# Fitting a minibinder to a cupin barrel

We began with a 94-residue minibinder that laid its third and fourth helices against the strands and loops of our target, a Cupin 2 conserved barrel domain protein from Flavobacteriales.

The starting design: SEEEIEKLLEKLYERYVASGGKFSFSAAVRKVLAEFREMNPDIEDKQKLFVKAMSIMREIFKRLAKKYGDEGVAKFYDRFVDNMIELFASDDDD

The target: MAEIKHLNSLHRTDKQLSVSILFEGKEGVTRSLYLKKDGLLPEHTTAIPAVLLCVTGKVTYEDEKGCQVVLEPGNFQNIEPNIKHWVKSFEDSQLLLMK

Predicted structure:
């Protein structure tokens, strides 16, 4: 049975960073990310292309190639495979990571 | 040692391929992170340990991709990394 849910119900807000699966399909996974103000998703790489979408709040996406962009609600950034990147939040932020 | 982690990741990948979809990434990640913690007893900062682990794993998975093929290893690595981030974000990484 379908029911109405909110992304914030997937997260504990007592952490600087919270990650939860929103949807797991046969081929890919969409994860919900919550960062408190001044939070950090530390540097790492991905092996496949991804999209990072800002739902609420305001964050930076930065990578080792010198990309530095601000994501506000509705903005999204393509993440290239094998490029080291990290995300910092200016305020409490809800993001989606789609693969 | 880094060599031991590579052998562990290779064994885990082979189990993943053979599993038919019944592979626990959560359990696999906990094993690998435990090895990284044992290798780096002087690193108390959770973030520093995570960054170091991700750097080493990036190189190991490049080698595994050459041995087993890019496509399969990339899917495994992607799921592995996502679960490492999830565990890093939790309180129960001990």
């Amino acid at each position: 049975m379908a029911e109405i849910k909110h992304l914030n119900s997937l997260h504990r807000t007592d952490k600087q960073l919270s990650v939860s699966i929103l949807f797991e399909g046969k081929e890919g996974v969409t994860r919900s990310l919550y960062l408190k103000k001044d939070g950090l998703l530390p540097e790492h790489t991905t092996a496949i292309p991804a999209v990072l979408l800002c739902v609420t709040g305001k964050v930076t996406y930065e990578d080792e190639k010198g990309c530095q962009v601000v994501l506000e609600p509705g903005n999204f950034q393509n993440i290239e495979p094998n490029i080291k990147h990290w995300v910092k939040s200016f305020e409490d932020s809800q993001l989606l990571l789609m693969k | 040692s880094e060599e031991e982690i590579e052998k562990l990741l290779e064994k885990l990948y082979e189990r993943y391929v053979a599993s038919g979809g019944k592979f626990s990434f959560s359990a696999a990640v906990r094993k690998v992170l435990a090895e990284f913690r044992e290798m780096n007893p002087d690193i108390e900062d959770k973030q520093k340990l995570f960054v170091k682990a991700m750097s080493i794993m990036r190189e190991i998975f490049k080698r595994l991709a050459k041995k087993y093929g890019d496509e399969g290893v990339a899917k495994f690595y992607d799921r592995f990394v996502d679960n490492m981030i999830e565990l890093f974000a939790s309180d129960d990484d001990d």

Helix 3 followed the target's loop from Pro42 to Thr45. Helix 4 presented acidic side chains to target Arg31 and Lys99, and hydrophobic ones to target Leu17 and Leu41.

Every structure and every shift in binding here was computed, and none was checked by experiment. Each step tested one mutation on the baseline, the best design up to that point.

## Along helix 4

We started with p.Asp78Phe, at a binder aspartate that touched target Ile48 and formed a salt bridge with target Lys99. As for this mutation, the prediction was looser binding. The variant could not be placed reliably on the target, so we had no new contacts to explain the drop.

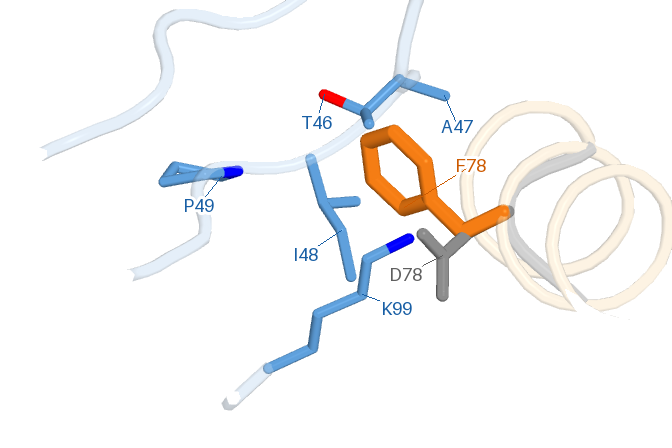
The p.Asp78Phe variant laid onto the earlier pose, with the old side chain gray, the new one orange and target residues, including Ile48 and Lys99, blue. Only one of the repeated predictions is pictured each time, with dashes for its possible hydrogen bonds; the text follows the consensus of the predictions, so the two can differ.

Next came p.Ile85Lys, where the isoleucine rested on target Leu41 and His44. This seemed to leave predicted affinity where it was. Lysine kept both contacts and hydrogen-bonded to His44, while binder Ala89 reached target Ser18. Repulsion from nearby target Lys99 may have offset those gains.

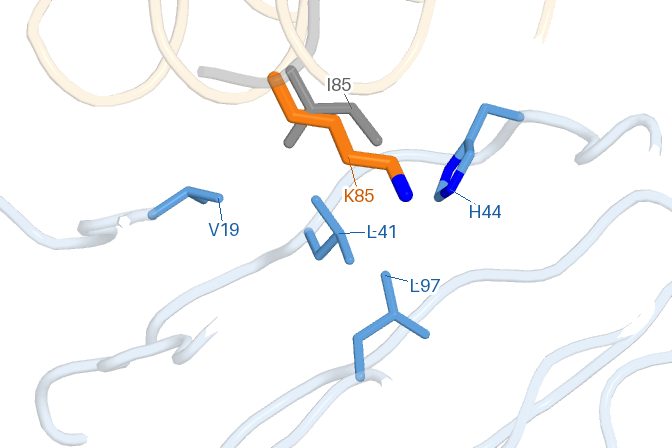
Binder p.Ile85Lys beside target Leu41 and His44.

With p.Phe88Tyr, a hydroxyl was added to a ring lying against target Leu17 and Pro42. Against the target, this form was predicted to outperform the baseline, and it was carried forward. Tyrosine had the same partners, so the contacts did not explain the gain.

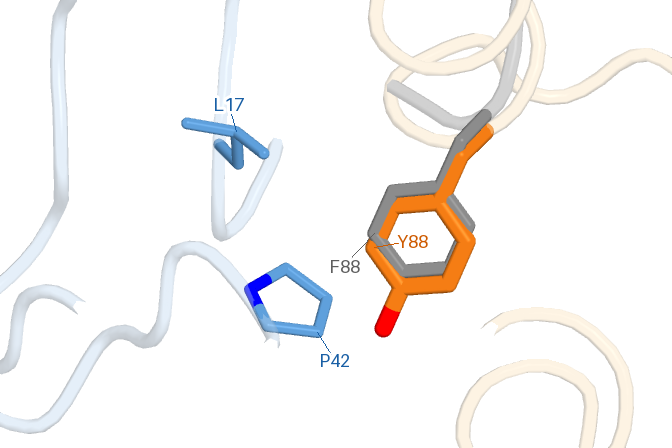
Binder p.Phe88Tyr with target Leu17 and Pro42.

Then p.Asp82Glu lengthened an acid that formed salt bridges with both Arg31 and Lys99 of the target. On this binder, the mutation gave modelled binding much like the baseline's. Both bridges survived, suggesting some latitude in side-chain length. We stayed with aspartate.

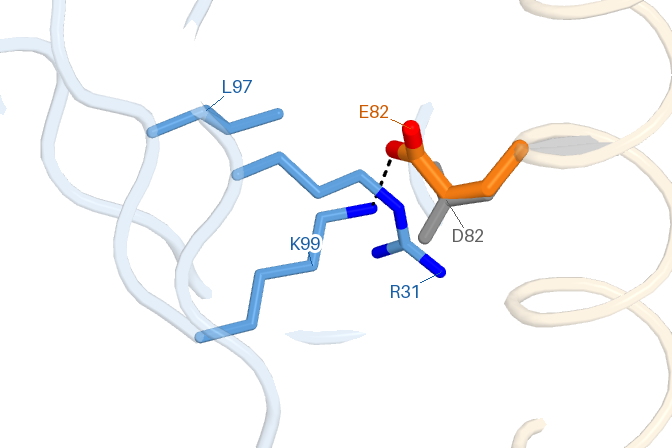
Binder p.Asp82Glu near target Arg31 and Lys99.

## The binder's tail and the adjoining helix

In the loop after helix 4, p.Asp91Ala removed an aspartate salt-bridged to target Lys15. It appeared to leave predicted affinity higher, and it joined Tyr88 in the baseline. Alanine only grazed Lys15, but binder Phe50 gained a contact with target His44. An exposed salt bridge can be worth little, and perhaps giving this one up let helix 3 settle better.

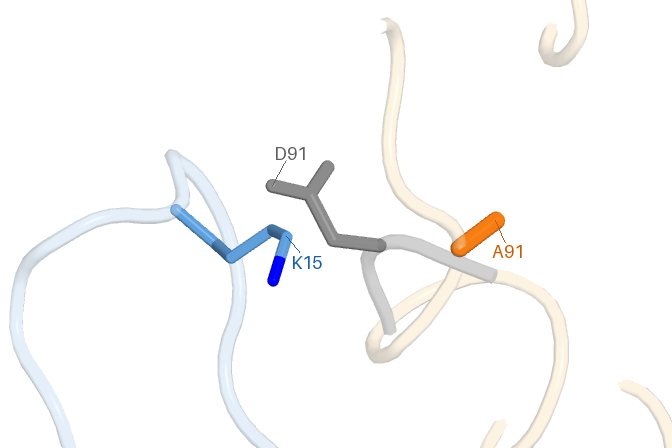
Binder p.Asp91Ala beside target Lys15.

Back on helix 4, p.Ile85Val shortened a side chain that now leaned on target His44. The valine form performed on a par with the baseline in the predictions, and isoleucine stayed. Valine merely brushed target Val19, Leu41 and His44, so close packing here probably contributed little.

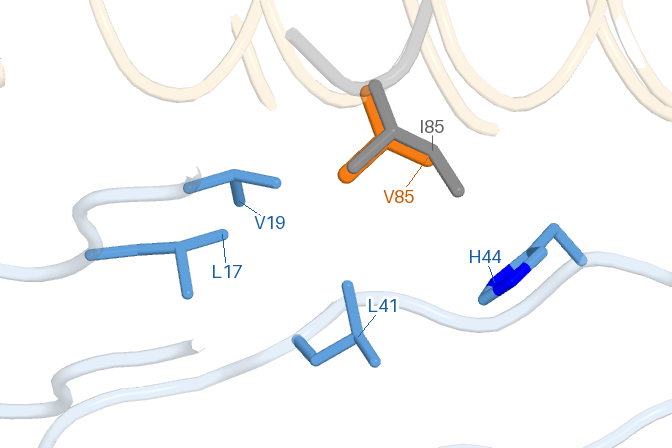
Binder p.Ile85Val among target Val19, Leu41 and His44.

## Facing the target's arginine and lysine

The step p.Glu86Gln neutralized a glutamate that lay on target Val19 and paired with target Arg31. Here the binder was expected to hold the target more loosely. Glutamine kept the Val19 contact but lost the salt bridge. Since the two side chains are nearly the same shape, charge was the likely difference.

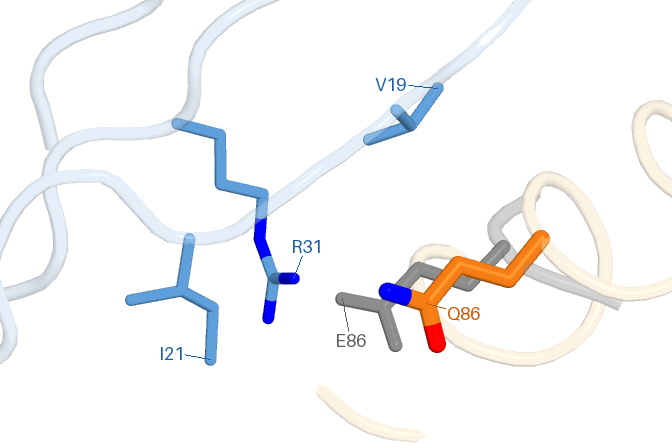
Binder p.Glu86Gln with target Val19 and Arg31.

One helical turn away, p.Asp82Asn put an amide in place of the acid bridging target Arg31 and Lys99. That seemed to leave computed affinity far lower. Asparagine still touched Arg31, but both salt bridges were gone. Set beside the tolerated glutamate, this pointed to a need for negative charge.

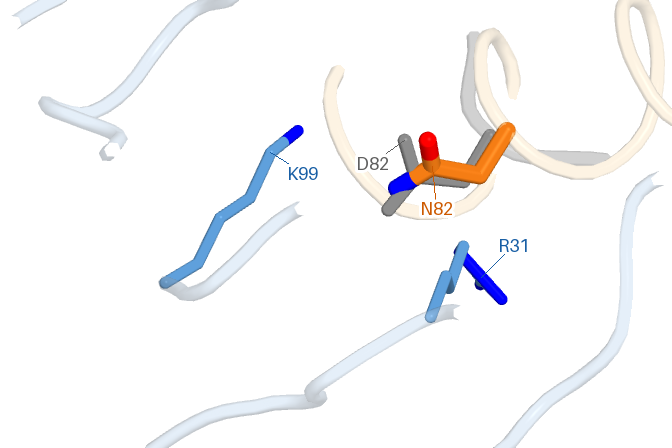
Binder p.Asp82Asn with target Arg31 and Lys99.

With p.Asp78Gln, we returned to the aspartate that touched target Ile48 and paired with target Lys99. Against the target, this form was predicted to match the baseline, which stayed unchanged. Glutamine contacted target Thr46, Ile48 and Lys99 and hydrogen-bonded to the backbone of target Ala47, plausibly making up for the salt bridge. Elsewhere, binder Asp93 met target Lys15, and binder Glu86 left target Val19.

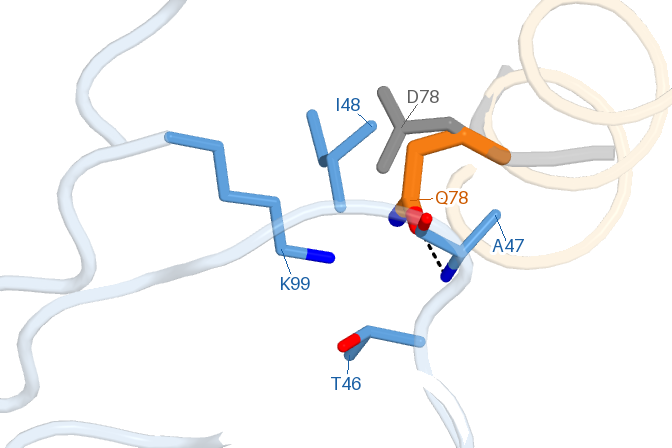
Binder p.Asp78Gln among target Thr46, Ala47, Ile48 and Lys99.

## Around the target's loops

Next, p.Tyr88His exchanged the ring resting on target Leu17 and Pro42. For this mutation, modelled binding was much looser. Histidine kept Pro42 but lost Leu17. Binder Gln47 and Phe50 also lost target Leu40 and His44, respectively, although binder Arg79 gained a salt bridge to target Glu24. The smaller, more polar ring probably covered this hydrophobic patch less well than phenylalanine or tyrosine.

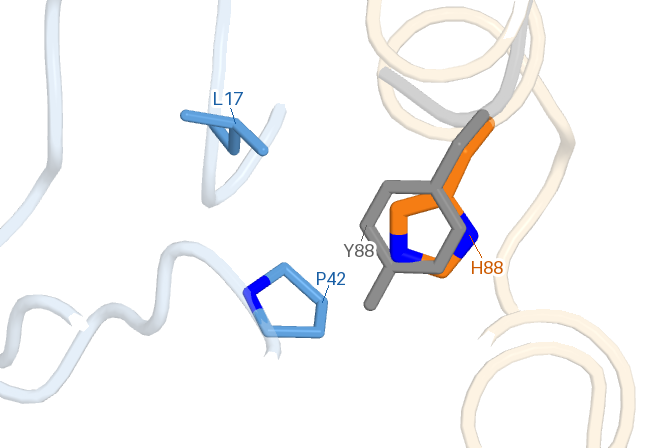
Binder p.Tyr88His beside target Leu17 and Pro42.

On helix 3, p.Arg58Tyr replaced an arginine with several target neighbors: it touched Thr45, paired with Glu64, hydrogen-bonded to the Asn82 backbone and sat near Lys84. The mutation appeared to raise predicted affinity, and it entered the baseline. Tyrosine kept the Thr45 contact and the hydrogen bond while settling against target Asn82, and binder Gln47 picked up target Pro42. Added packing and relief from Lys84's like charge may have outweighed the lost salt bridge.

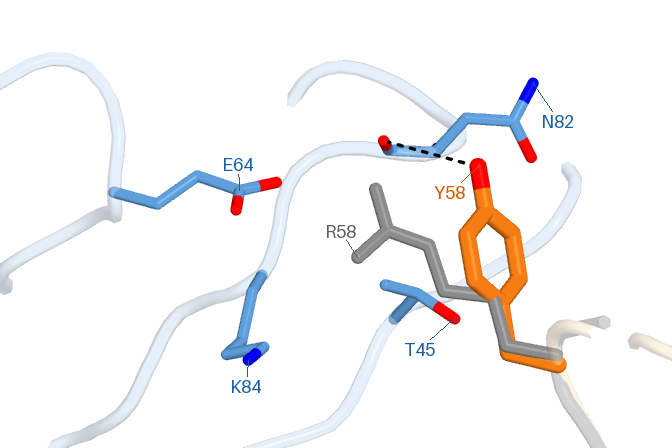
Binder p.Arg58Tyr among target Thr45, Glu64, Asn82 and Lys84.

## The acidic face of helix 4

The step p.Glu86Lys reversed the charge of the residue touching target Val19 and bridging to target Arg31. This form was predicted to perform far worse than the baseline. Lysine made no salt bridge and scarcely reached Val19, and binder Asp93 let go of target Gln16. The order of glutamate, then glutamine, then lysine fitted an electrostatic preference set by Arg31.

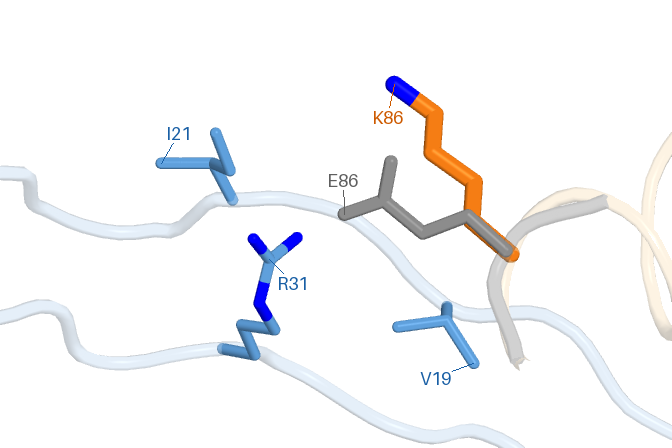
Binder p.Glu86Lys near target Val19 and Arg31.

Then p.Asp78Ser trimmed the aspartate lying against target Ile48 and salt-bridged to target Lys99. With this mutation, the binder was expected to bind more loosely. Serine kept only Ile48. Although binder Asp82 now packed against Lys99, binder Tyr77 lost its hydrogen bond to target Thr45, and binder Asp93 its packing against target Gln16. Unlike glutamine, serine was perhaps too short to compensate for the missing charge.

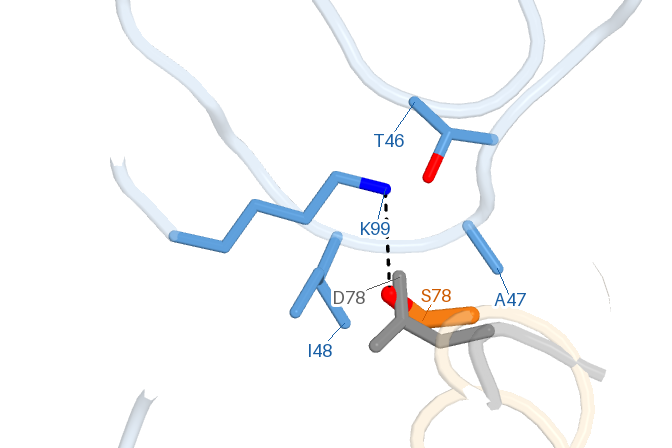
Binder p.Asp78Ser beside target Ile48 and Lys99.

With p.Asp82Tyr, a ring replaced the acid shared by target Arg31 and Lys99. It seemed to leave modelled affinity much lower. Tyrosine reached target Val19, Arg31, His44 and Leu97, with a hydrogen bond to His44, but made neither salt bridge. Arg31 traded binder Glu86 for Asp78, and binder Gln47 and Phe50 lost contacts with the target's loop. Broader packing apparently could not substitute for the charge.

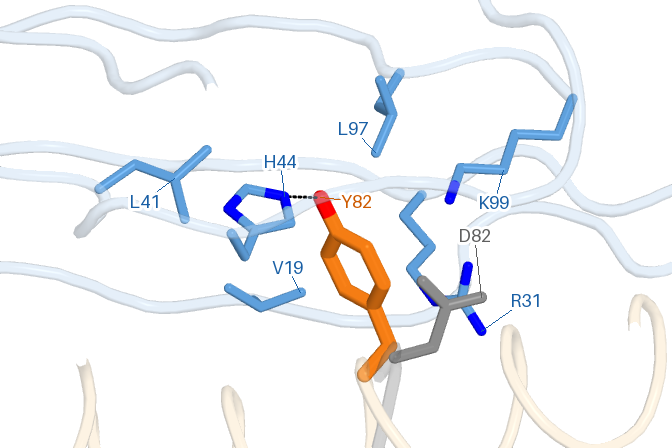
Binder p.Asp82Tyr among target Val19, Arg31, His44, Leu97 and Lys99.

## Helices 1 and 3

On helix 1, p.Lys7Arg changed a residue with no lasting target contact. The arginine form came out level with the baseline in the predictions and was not kept. It found no steady partner either, as one might expect so far from the interface.

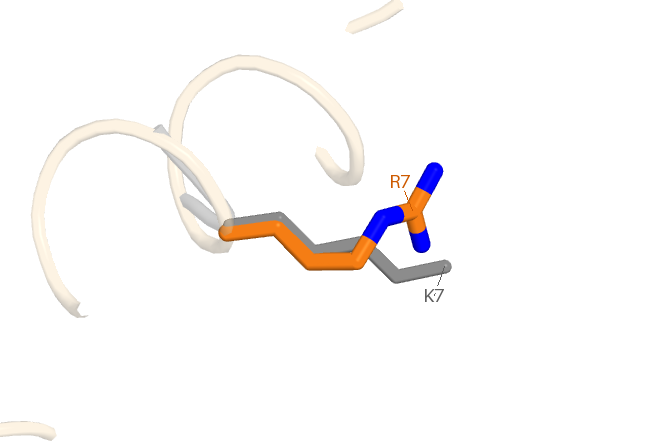
Binder p.Lys7Arg, with no target residue near enough to draw.

On helix 3, p.Phe50Leu replaced a ring that lay across target Pro42 and His44. As for this mutation, computed binding was far looser. Leucine held only Pro42, binder Asp93 lost target Gln16, and binder Arg79 came near the like charge of target Arg31. Spanning both loop residues probably took the reach and flat face of the ring.

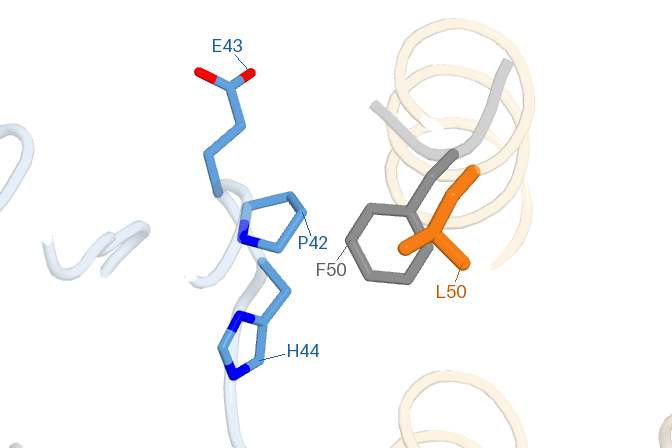
Binder p.Phe50Leu with target Pro42, Glu43 and His44.

## The whole interface

The best design was p.Arg58Tyr/p.Phe88Tyr/p.Asp91Ala. It was predicted to bind far better than the starting design, with a confidently modelled interface.

Its sequence: SEEEIEKLLEKLYERYVASGGKFSFSAAVRKVLAEFREMNPDIEDKQKLFVKAMSIMYEIFKRLAKKYGDEGVAKFYDRFVDNMIELYASADDD

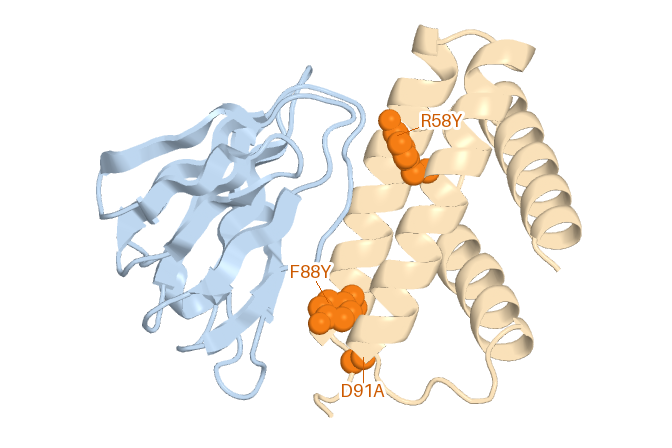
The final complex, with the target pale blue, the binder pale orange and the side chains changed from the start as orange spheres.

So what did this target want? The predictions favored acids facing its Arg31 and Lys99: aspartate or glutamate at binder position 82, and glutamate at 86. Binder position 78 accepted aspartate or glutamine, but fared worse with serine or phenylalanine.

They also favored aromatic rings on the binder: Phe50 over target Pro42 and His44, Tyr58 against target Thr45 and Asn82, and Tyr88 on target Leu17 and Pro42. Binder positions 7 and 85 tolerated the mutations tried, and 91 did better as alanine.

The changes to avoid, by these predictions, were removing the negative charge at binder position 82 or 86, and putting leucine at 50 or histidine at 88. Salt bridges had to be judged individually, since those at binder positions 58 and 91 were given up with a predicted gain.